Interviewer: The target is a DUF2087 domain-containing protein from an unclassified Butyrivibrio, and the sequence here may be only one domain of it. The binder is an antibody Fv, with a heavy and a light variable domain.
Target sequence: MYSLHPEIFNTKILDIIQEESDESALQKKRDNQYRQKVLDAFFEYGRLKSIPTQKKKERIILEEIAKAFEMGRIYPEREVNLIIADFHDDFCTLRRDLIGERIMARDASGYWLIPPVQK
Starting design: VH: QVQLQQSGAEVKKPGESLKISCKGSGYNFTYSYIGWVRQMPGKGLEWMGIIFVVESETRYSPSFQGQVTISADKSISTAYMQWSSLKASDTAMYYCARADRLGPGPSRLEGYLLLPIWGQGTMVTVSS VL: DIQMTQSPSTLSASVGDRVTITCRASQSIGNYLAWYQQKPGKAPKLLIYQATRLGSGVPSRFSGSESGTEFTLTISSLQPDDFATYYCQQYYPLPLTFGQGTKLEIK

A model of the two together, with the target as the first chain:
Amino acid sequence: MYSLHPEIFNTKILDIIQEESDESALQKKRDNQYRQKVLDAFFEYGRLKSIPTQKKKERIILEEIAKAFEMGRIYPEREVNLIIADFHDDFCTLRRDLIGERIMARDASGYWLIPPVQK
Amino acid sequence: QVQLQQSGAEVKKPGESLKISCKGSGYNFTYSYIGWVRQMPGKGLEWMGIIFVVESETRYSPSFQGQVTISADKSISTAYMQWSSLKASDTAMYYCARADRLGPGPSRLEGYLLLPIWGQGTMVTVSS
Amino acid sequence: DIQMTQSPSTLSASVGDRVTITCRASQSIGNYLAWYQQKPGKAPKLLIYQATRLGSGVPSRFSGSESGTEFTLTISSLQPDDFATYYCQQYYPLPLTFGQGTKLEIK
Repeated sequence: MYSLHPEIFNTKILDIIQEESDESALQKKRDNQYRQKVLDAFFEYGRLKSIPTQKKKERIILEEIAKAFEMGRIYPEREVNLIIADFHDDFCTLRRDLIGERIMARDASGYWLIPPVQK
Repeated sequence: QVQLQQSGAEVKKPGESLKISCKGSGYNFTYSYIGWVRQMPGKGLEWMGIIFVVESETRYSPSFQGQVTISADKSISTAYMQWSSLKASDTAMYYCARADRLGPGPSRLEGYLLLPIWGQGTMVTVSS
Repeated sequence: DIQMTQSPSTLSASVGDRVTITCRASQSIGNYLAWYQQKPGKAPKLLIYQATRLGSGVPSRFSGSESGTEFTLTISSLQPDDFATYYCQQYYPLPLTFGQGTKLEIK
């Protein structure tokens, strides 16, 4: 009966996983630092100063606004407007952009968060 | 530019009614929060209450519940505070402030209400 | 209701001094703490929010810190424009409550 030596096999797999985890963690730090720099530049005391013109920056802003919504809840448009108005007076633009970026969806019943696709 | 312009100083007698105003400009007043703060002569700041204008929804500090009425007329971008019967102890400076909500979740009048923008104040003097 | 207790009530200092004003909450309020500056005859001005973040246009000599329910406002090098009364305020939950104030006077 042949079987792998679990200790040797597991050690090599753990070394590979550790190396990938270290590089993945460093990349996540860089992404978080960029995200935080964008948030610092465009928010003032939690309120949006201006809507970014660059799509990548705007998506970060829209994702931050989206945190004010609960997953699995359907919102009437009036309530969506009230929530977004806490962030910026031009809530109509931000509402439309949340739909256009596929962060939220809508139909006749209202608006809801689209679940993130994580793989 | 966001501005809050309050009505002028008032000199009243005990028992008289009064309504003071706070007019907002340079922003979407309808979707805003207006808070009211009292400062008695030589004293500190006291939060009186707040209104979410579009819903006409109010919350009062327990110390002021039933003492004053907070309201707004969104068609003219104006918030109000009114007394039905003034007392000498109502002598104070009254500020309105645009409150900005800075907090988690969708709840609107449970807190997270920062006061970054203030009116100039309305001095109310109540004496015999 | 949450009580905010400031100390000292009055602080005398000279231009260039480092000053610290303390505010203690009667229970945990997280970082939902603001600092305001008020000059005689004028409305308060927001200095600090979320305990440590500077408000718009506030000079970097102002800073805030927190430890548990104790919060501090520090002015690293006092300027003539800084002589005023300072208030802390908790902003969650309702009712909003202010500290009693600290008057910063020229020595």
Where on the target does the binder sit?

Designer: On a helical stretch running roughly from Arg78 to Phe91, plus a loop around Tyr45. The target offers greasy side chains there (Leu82, Ala85, Phe87, Phe91), acids (Glu44, Glu79, Asp86, Asp89) and bases (Arg47, Arg78). In the starting model the heavy chain covers the helix and shares Tyr45 with the light chain. Residues are numbered sequentially along each chain. Structures and binding outcomes alike are computed, with no laboratory measurement behind them.

Interviewer: The first variant is heavy D100E + heavy L102W. What do the old residues do?

Designer: Both are in CDR-H3. Heavy Asp100 only grazes the target's Tyr45 and Arg47, while heavy Leu102 lies against Tyr45 and Gly46. Computed binding stays about level, so neither swap is kept. Glu100 now forms a salt bridge with Arg47, and Trp102 reaches Pro6 as well as its old partners. The contacts don't say why these additions bring no predicted gain.

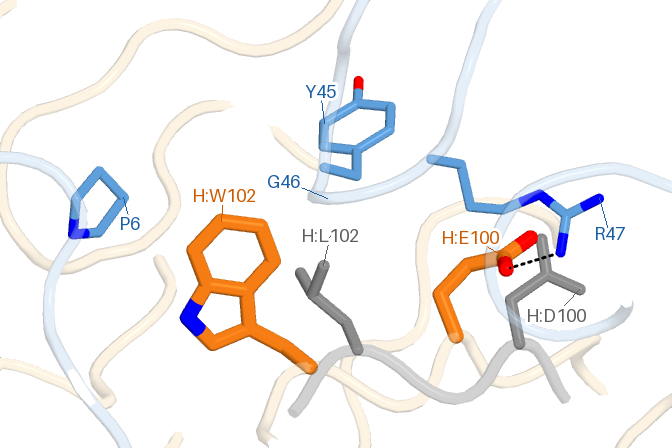
Heavy D100E and L102W beside the target's Pro6, Tyr45, Gly46 and Arg47, with old side chains gray, new ones orange and target residues blue. Dashes in these pictures mark polar contacts in a single prediction; the text goes by what most predictions agree on, which may be fewer bonds.

Interviewer: Next, heavy L102M + heavy P104R, still in CDR-H3.

Designer: Leu102 rests on Tyr45 and Gly46, and Pro104 has no lasting contact with the target. This time computed binding goes up, and both swaps carry forward in the running best. Met102 keeps Leu102's contacts. The Arg104 side chain hydrogen-bonds to the backbone of Gly46 and lies against Phe87, though light Ser56 loses some packing on Glu44. Arg104's new contacts are the likelier source of the gain, but the pair isn't separated.

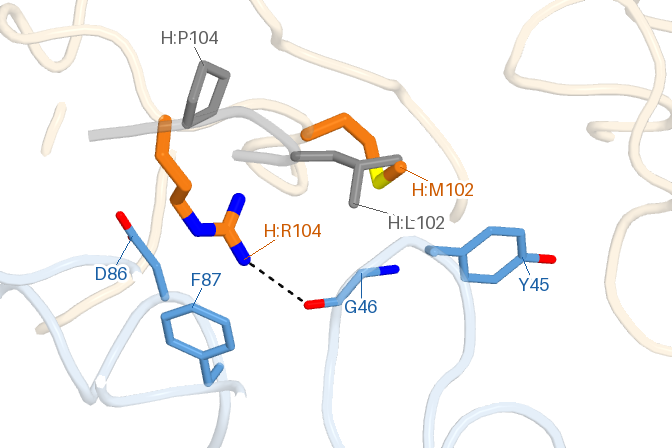
Heavy L102M and P104R beside the target's Tyr45, Gly46, Asp86 and Phe87.

Interviewer: Then heavy L114D + light Y49T. What is at stake?

Designer: Tyr45 of the target, which both old residues pack against: heavy Leu114 from CDR-H3, light Tyr49 from the framework. The variant is expected to reduce affinity severely, and the running best stands. The model finds no reliable placement, so new contacts can't be read. Plausibly, a charged Asp and a small Thr are poor replacements for greasy and aromatic bulk against a tyrosine.

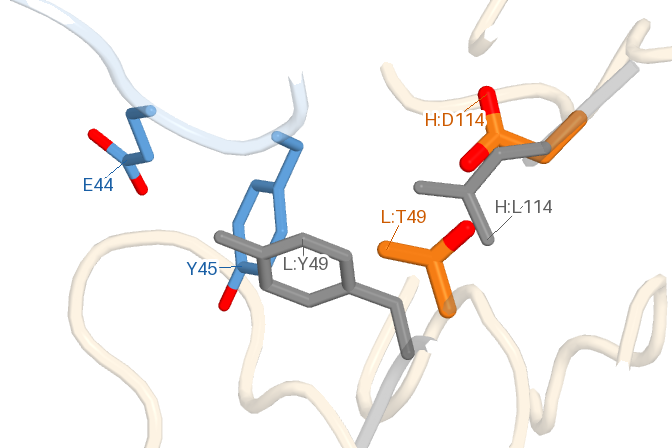
Heavy L114D and light Y49T beside the target's Glu44 and Tyr45.

Interviewer: Heavy R104Y + heavy L114F puts two aromatics into CDR-H3.

Designer: Arg104 holds the Gly46 backbone and touches Phe87; Leu114 packs on Tyr45. Computed binding goes down, so both swaps are dropped. Phe114 stays on Tyr45, but Tyr104 moves over to Lys67 and Ala68, and heavy Met102 loses its packing on Tyr45. The lost Arg104 contacts may explain the drop, though Phe114 can't be cleared.

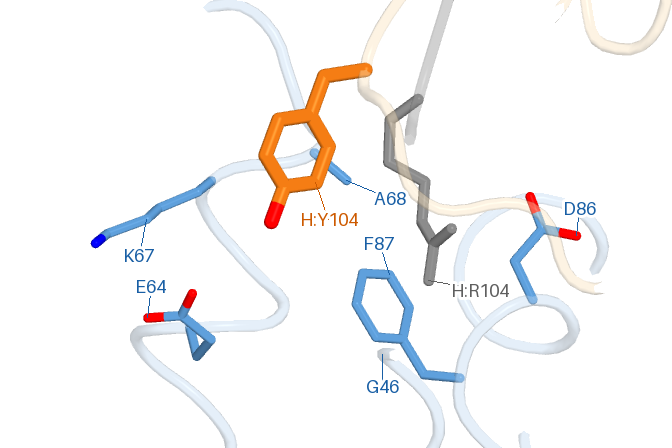
Heavy R104Y beside the target's Gly46, Glu64, Lys67, Ala68, Asp86 and Phe87.

Interviewer: And heavy R101Q + heavy R104W?

Designer: Arg101, also in CDR-H3, makes a salt bridge with the target's Asp86. Arg104 has the Gly46 and Phe87 contacts already described. With both replaced, computed binding falls a long way, and the running best is unchanged. There is no trustworthy pose to inspect. One likely factor is that neutral Gln can't form a salt bridge with Asp86.

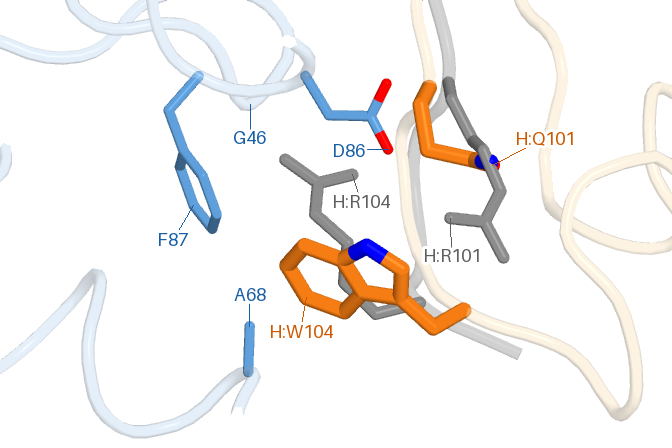
Heavy R101Q and R104W beside the target's Gly46, Ala68, Asp86 and Phe87.

Interviewer: Heavy R104V + heavy L114F tries a small greasy residue at 104.

Designer: The starting contacts are the same: Arg104 on Gly46 and Phe87, Leu114 on Tyr45. The variant is expected to reduce affinity, and it isn't adopted. Val104 just brushes Ala68, while Phe114 still packs on Tyr45. Valine's side chain can't hydrogen-bond to Gly46, which may be the cost. Phe114 is present here too, so its share remains open.

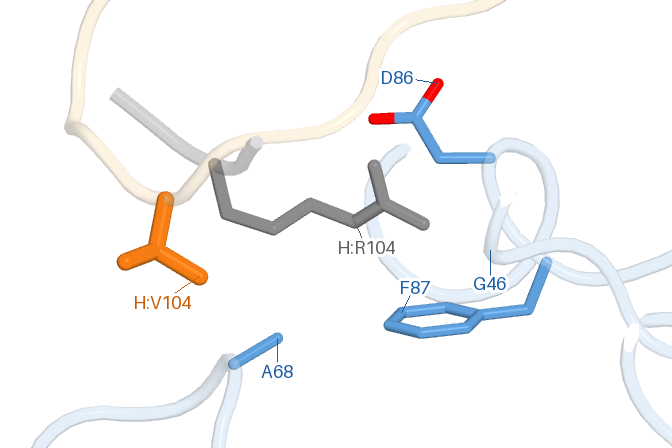
Heavy R104V beside the target's Gly46, Ala68, Asp86 and Phe87.

Interviewer: Now heavy Y33D + light S56K, one swap on each chain.

Designer: Heavy Tyr33, in CDR-H1, hydrogen-bonds to Asp86. Light Ser56, in CDR-L2, hydrogen-bonds to Glu44 and, through its backbone, to Tyr45. Computed binding drops sharply, and the running best holds. The interface can't be modelled with confidence. Asp33 would put a negative charge near the target's Asp86, a probable source of repulsion; what Lys56 contributes is unknown.

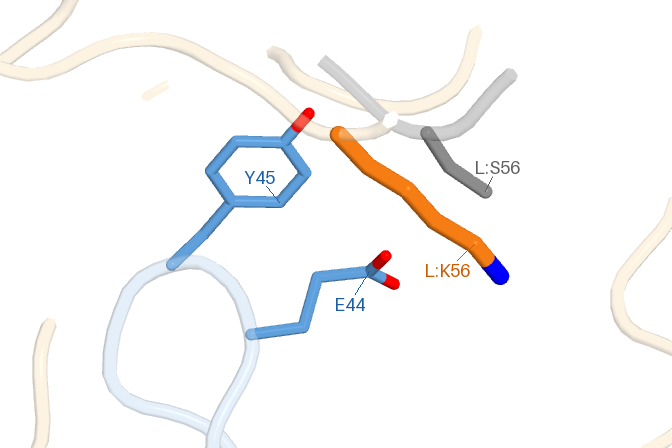
Light S56K beside the target's Glu44 and Tyr45.

Interviewer: Heavy F52H + heavy S107D?

Designer: Phe52, in CDR-H2, packs on Leu82. Ser107, in CDR-H3, has no stable target contact. The variant is expected to enhance affinity, so His52 and Asp107 join the running best. His52 touches Leu82 only lightly, and Asp107 touches nothing steadily. Meanwhile heavy Arg108 picks up a salt bridge with Glu79. That bridge may help, but the contacts don't really explain the gain or show which swap matters.

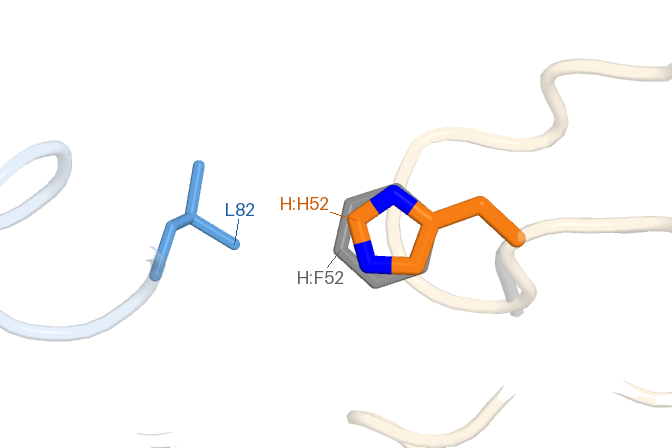
Heavy F52H beside the target's Leu82.

Interviewer: Light Y49K + light S56M returns to the light chain.

Designer: Tyr49 packs on Tyr45, and the Ser56 backbone hydrogen-bonds to Glu44 and Tyr45. Predicted affinity falls heavily, and neither swap survives. Again no dependable pose emerges. Lysine lacks the aromatic ring that Tyr49 lays against Tyr45, a reasonable suspect, though Met56 may share the blame.

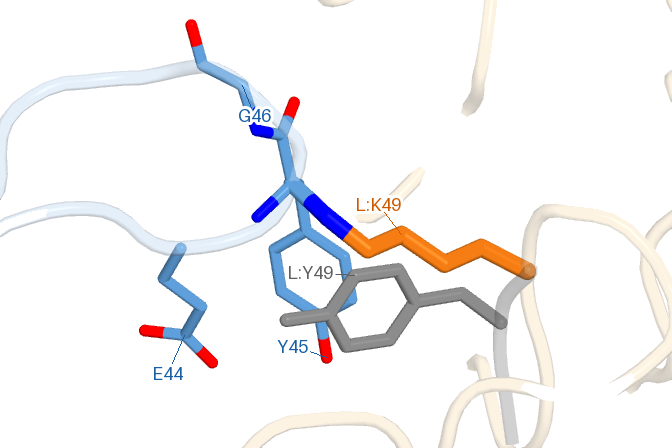
Light Y49K beside the target's Glu44, Tyr45 and Gly46.

Interviewer: Heavy D100F + light G55F adds two phenylalanines around Tyr45.

Designer: Asp100 packs on Arg47, and light Gly55, in CDR-L2, makes only slight contact with Glu44 and Tyr45. Computed binding is essentially unchanged, so the running best stays put. Phe100 packs on Tyr45 and Arg47, and Phe55 on Glu44 and Tyr45. Light Tyr49 also gains contacts, and heavy Arg98 gains a salt bridge with Asp89. Against that, heavy Asn28 loses its backbone hydrogen bond to Asp89, and light Leu46 and Ser56 each lose a contact with Tyr45. Gains and losses may simply offset each other.

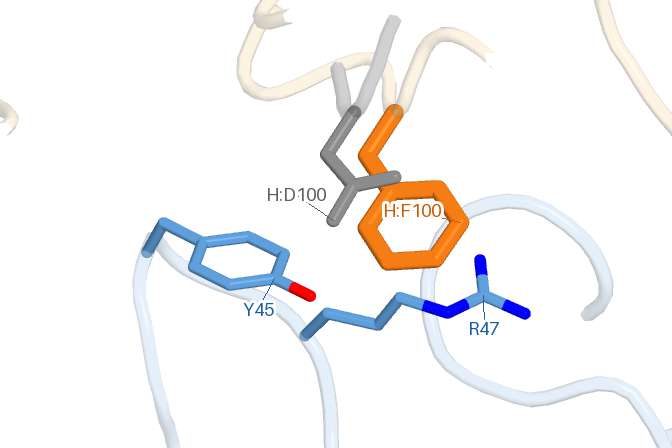
Heavy D100F beside the target's Tyr45 and Arg47.

Interviewer: What about heavy N28S + heavy R108F?

Designer: Asn28, in CDR-H1, packs on Asp89 and hydrogen-bonds to it through its backbone. Arg108, in CDR-H3, has salt bridges with Glu79 and Asp86 and packs on Leu82. Computed binding goes down, and both swaps are left out. Ser28 keeps the old contacts, and light Ser56 gains a hydrogen bond to Glu44. Phe108 packs on Leu82 and Ile83 but, being uncharged, loses both salt bridges. That loss is the likelier cause.

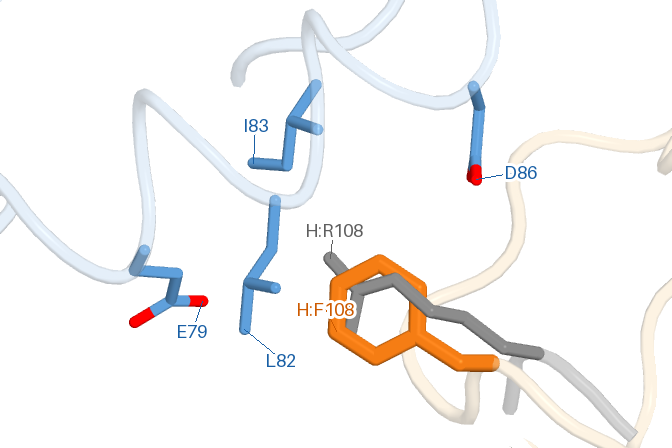
Heavy R108F beside the target's Glu79, Leu82, Ile83 and Asp86.

Interviewer: Heavy E55D + heavy R101G shortens two charged positions.

Designer: Each holds a salt bridge: Glu55, in CDR-H2, with the target's Arg78, and Arg101 with Asp86. The variant is expected to reduce affinity by a wide margin, leaving the running best as it was. Asp55 and Gly101 barely reach their old partners, and Arg108 loses its bridge to Glu79. Lost charge pairing fits the result, but the two swaps can't be ranked.

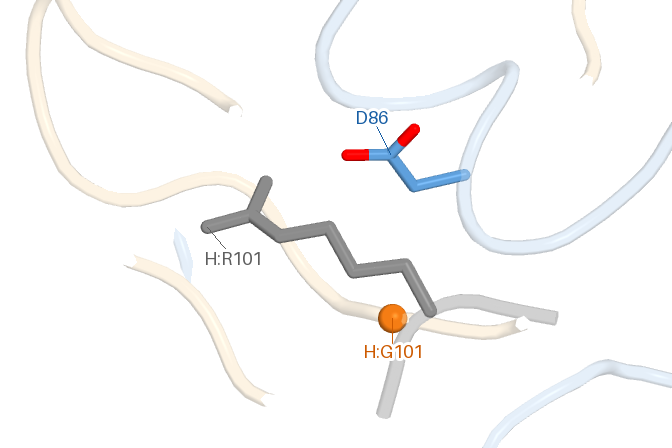
Heavy R101G beside the target's Asp86.

Interviewer: Heavy Y31L + heavy R104P?

Designer: Tyr31, in CDR-H1, packs on Leu82, Ala85 and Phe91. Arg104 bonds to the Gly46 backbone and packs on Ala68 and Phe87. Computed binding goes down steeply, and neither swap is kept. Leu31 retains Ala85 and Phe91 but loses Leu82; Pro104 has no steady contact. Arg108 also loses Glu79, while heavy Glu55 and light Ser56 gain minor contacts. Leucine's smaller side chain and the missing Arg104 contacts may both count.

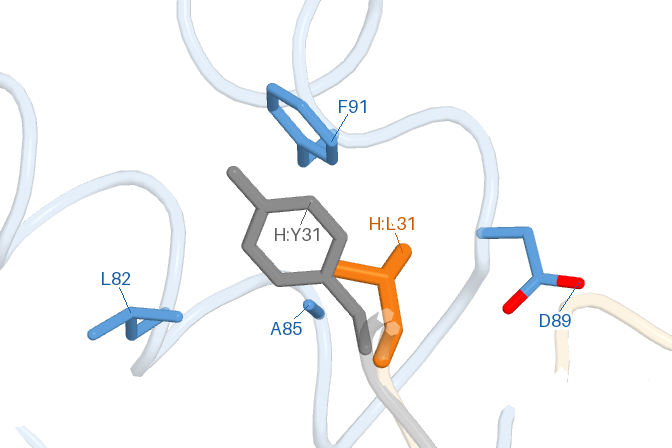
Heavy Y31L beside the target's Leu82, Ala85, Asp89 and Phe91.

Interviewer: Then heavy Y31D + heavy Y33F, both in CDR-H1.

Designer: Tyr31 sits on that same greasy patch, and Tyr33 hydrogen-bonds to Asp86 and packs on it. Predicted affinity suffers a large loss, so both tyrosines remain. No new contacts can be read with confidence. A charged Asp31 would suit Leu82, Ala85 and Phe91 badly, which is a likely part of the problem.

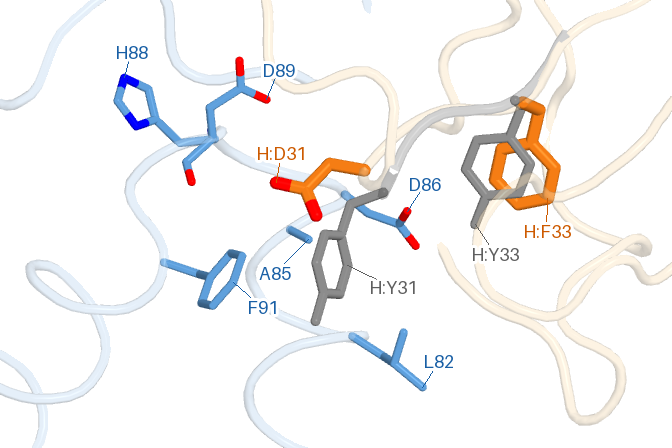
Heavy Y31D and Y33F, laid onto the earlier design's pose, beside the target's Leu82, Ala85, Asp86, His88, Asp89 and Phe91.

Interviewer: And light G55M + light Y91F?

Designer: Gly55 only skims Glu44 and Tyr45, and Tyr91, in CDR-L3, has no steady target contact. Computed binding goes up, and both swaps enter the running best. Met55 packs on Glu44 and Tyr45, while Phe91 still touches nothing steadily. Light Tyr49 gains packing on Glu44, and heavy Asp100 gains a hydrogen bond to Tyr45 and a salt bridge with Arg47. Light Leu46 and the Ser56 backbone each lose a contact with Tyr45. Met55's larger greasy surface is a plausible reason, though Phe91 isn't tested alone.

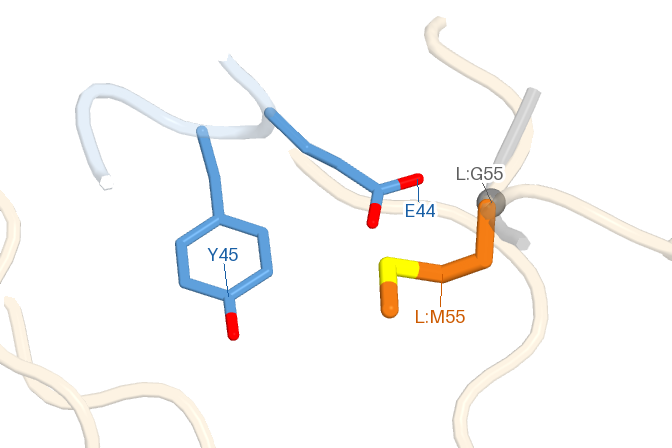
Light G55M beside the target's Glu44 and Tyr45.

Interviewer: Which design ends up best overall?

Designer: This last one, predicted to bind far better than the start. It carries heavy F52H + heavy L102M + heavy P104R + heavy S107D + light G55M + light Y91F.
Final design: VH: QVQLQQSGAEVKKPGESLKISCKGSGYNFTYSYIGWVRQMPGKGLEWMGIIHVVESETRYSPSFQGQVTISADKSISTAYMQWSSLKASDTAMYYCARADRMGRGPDRLEGYLLLPIWGQGTMVTVSS VL: DIQMTQSPSTLSASVGDRVTITCRASQSIGNYLAWYQQKPGKAPKLLIYQATRLMSGVPSRFSGSESGTEFTLTISSLQPDDFATYYCQQFYPLPLTFGQGTKLEIK

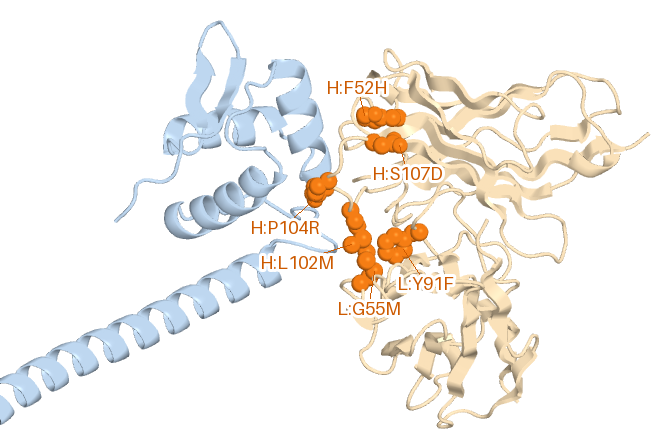
The whole final complex, with the target pale blue, the binder pale orange and the side chains that differ from the start as orange spheres.

Interviewer: So what does this target want from a binder?

Designer: The predictions favor matched charges around a greasy, aromatic core. On the heavy chain, they favor Arg101 and Arg108 facing the target's acids, and Glu55 facing Arg78. Arg104 looks valuable for Gly46 and Phe87: Tyr, Trp, Val and Pro there all come with losses, though always beside another swap. Tyr31 suits the patch of Leu82, Ala85 and Phe91, and Tyr33 suits Asp86.

Around the target's Tyr45, they favor light Tyr49, a greasy residue at light 55 and heavy Leu114. Light Ser56 is best left alone, since Lys and Met appear there only in heavily losing pairs. Heavy 100 and 102 look more tolerant, and the benefit of His52 and Asp107 remains unexplained.

What to avoid is an acid at heavy 31, 33 or 114, a neutral residue in place of Arg101 or Arg108, and the loss of Tyr49's ring. Most of these swaps are tested in pairs, so each lesson is a lead rather than a settled rule.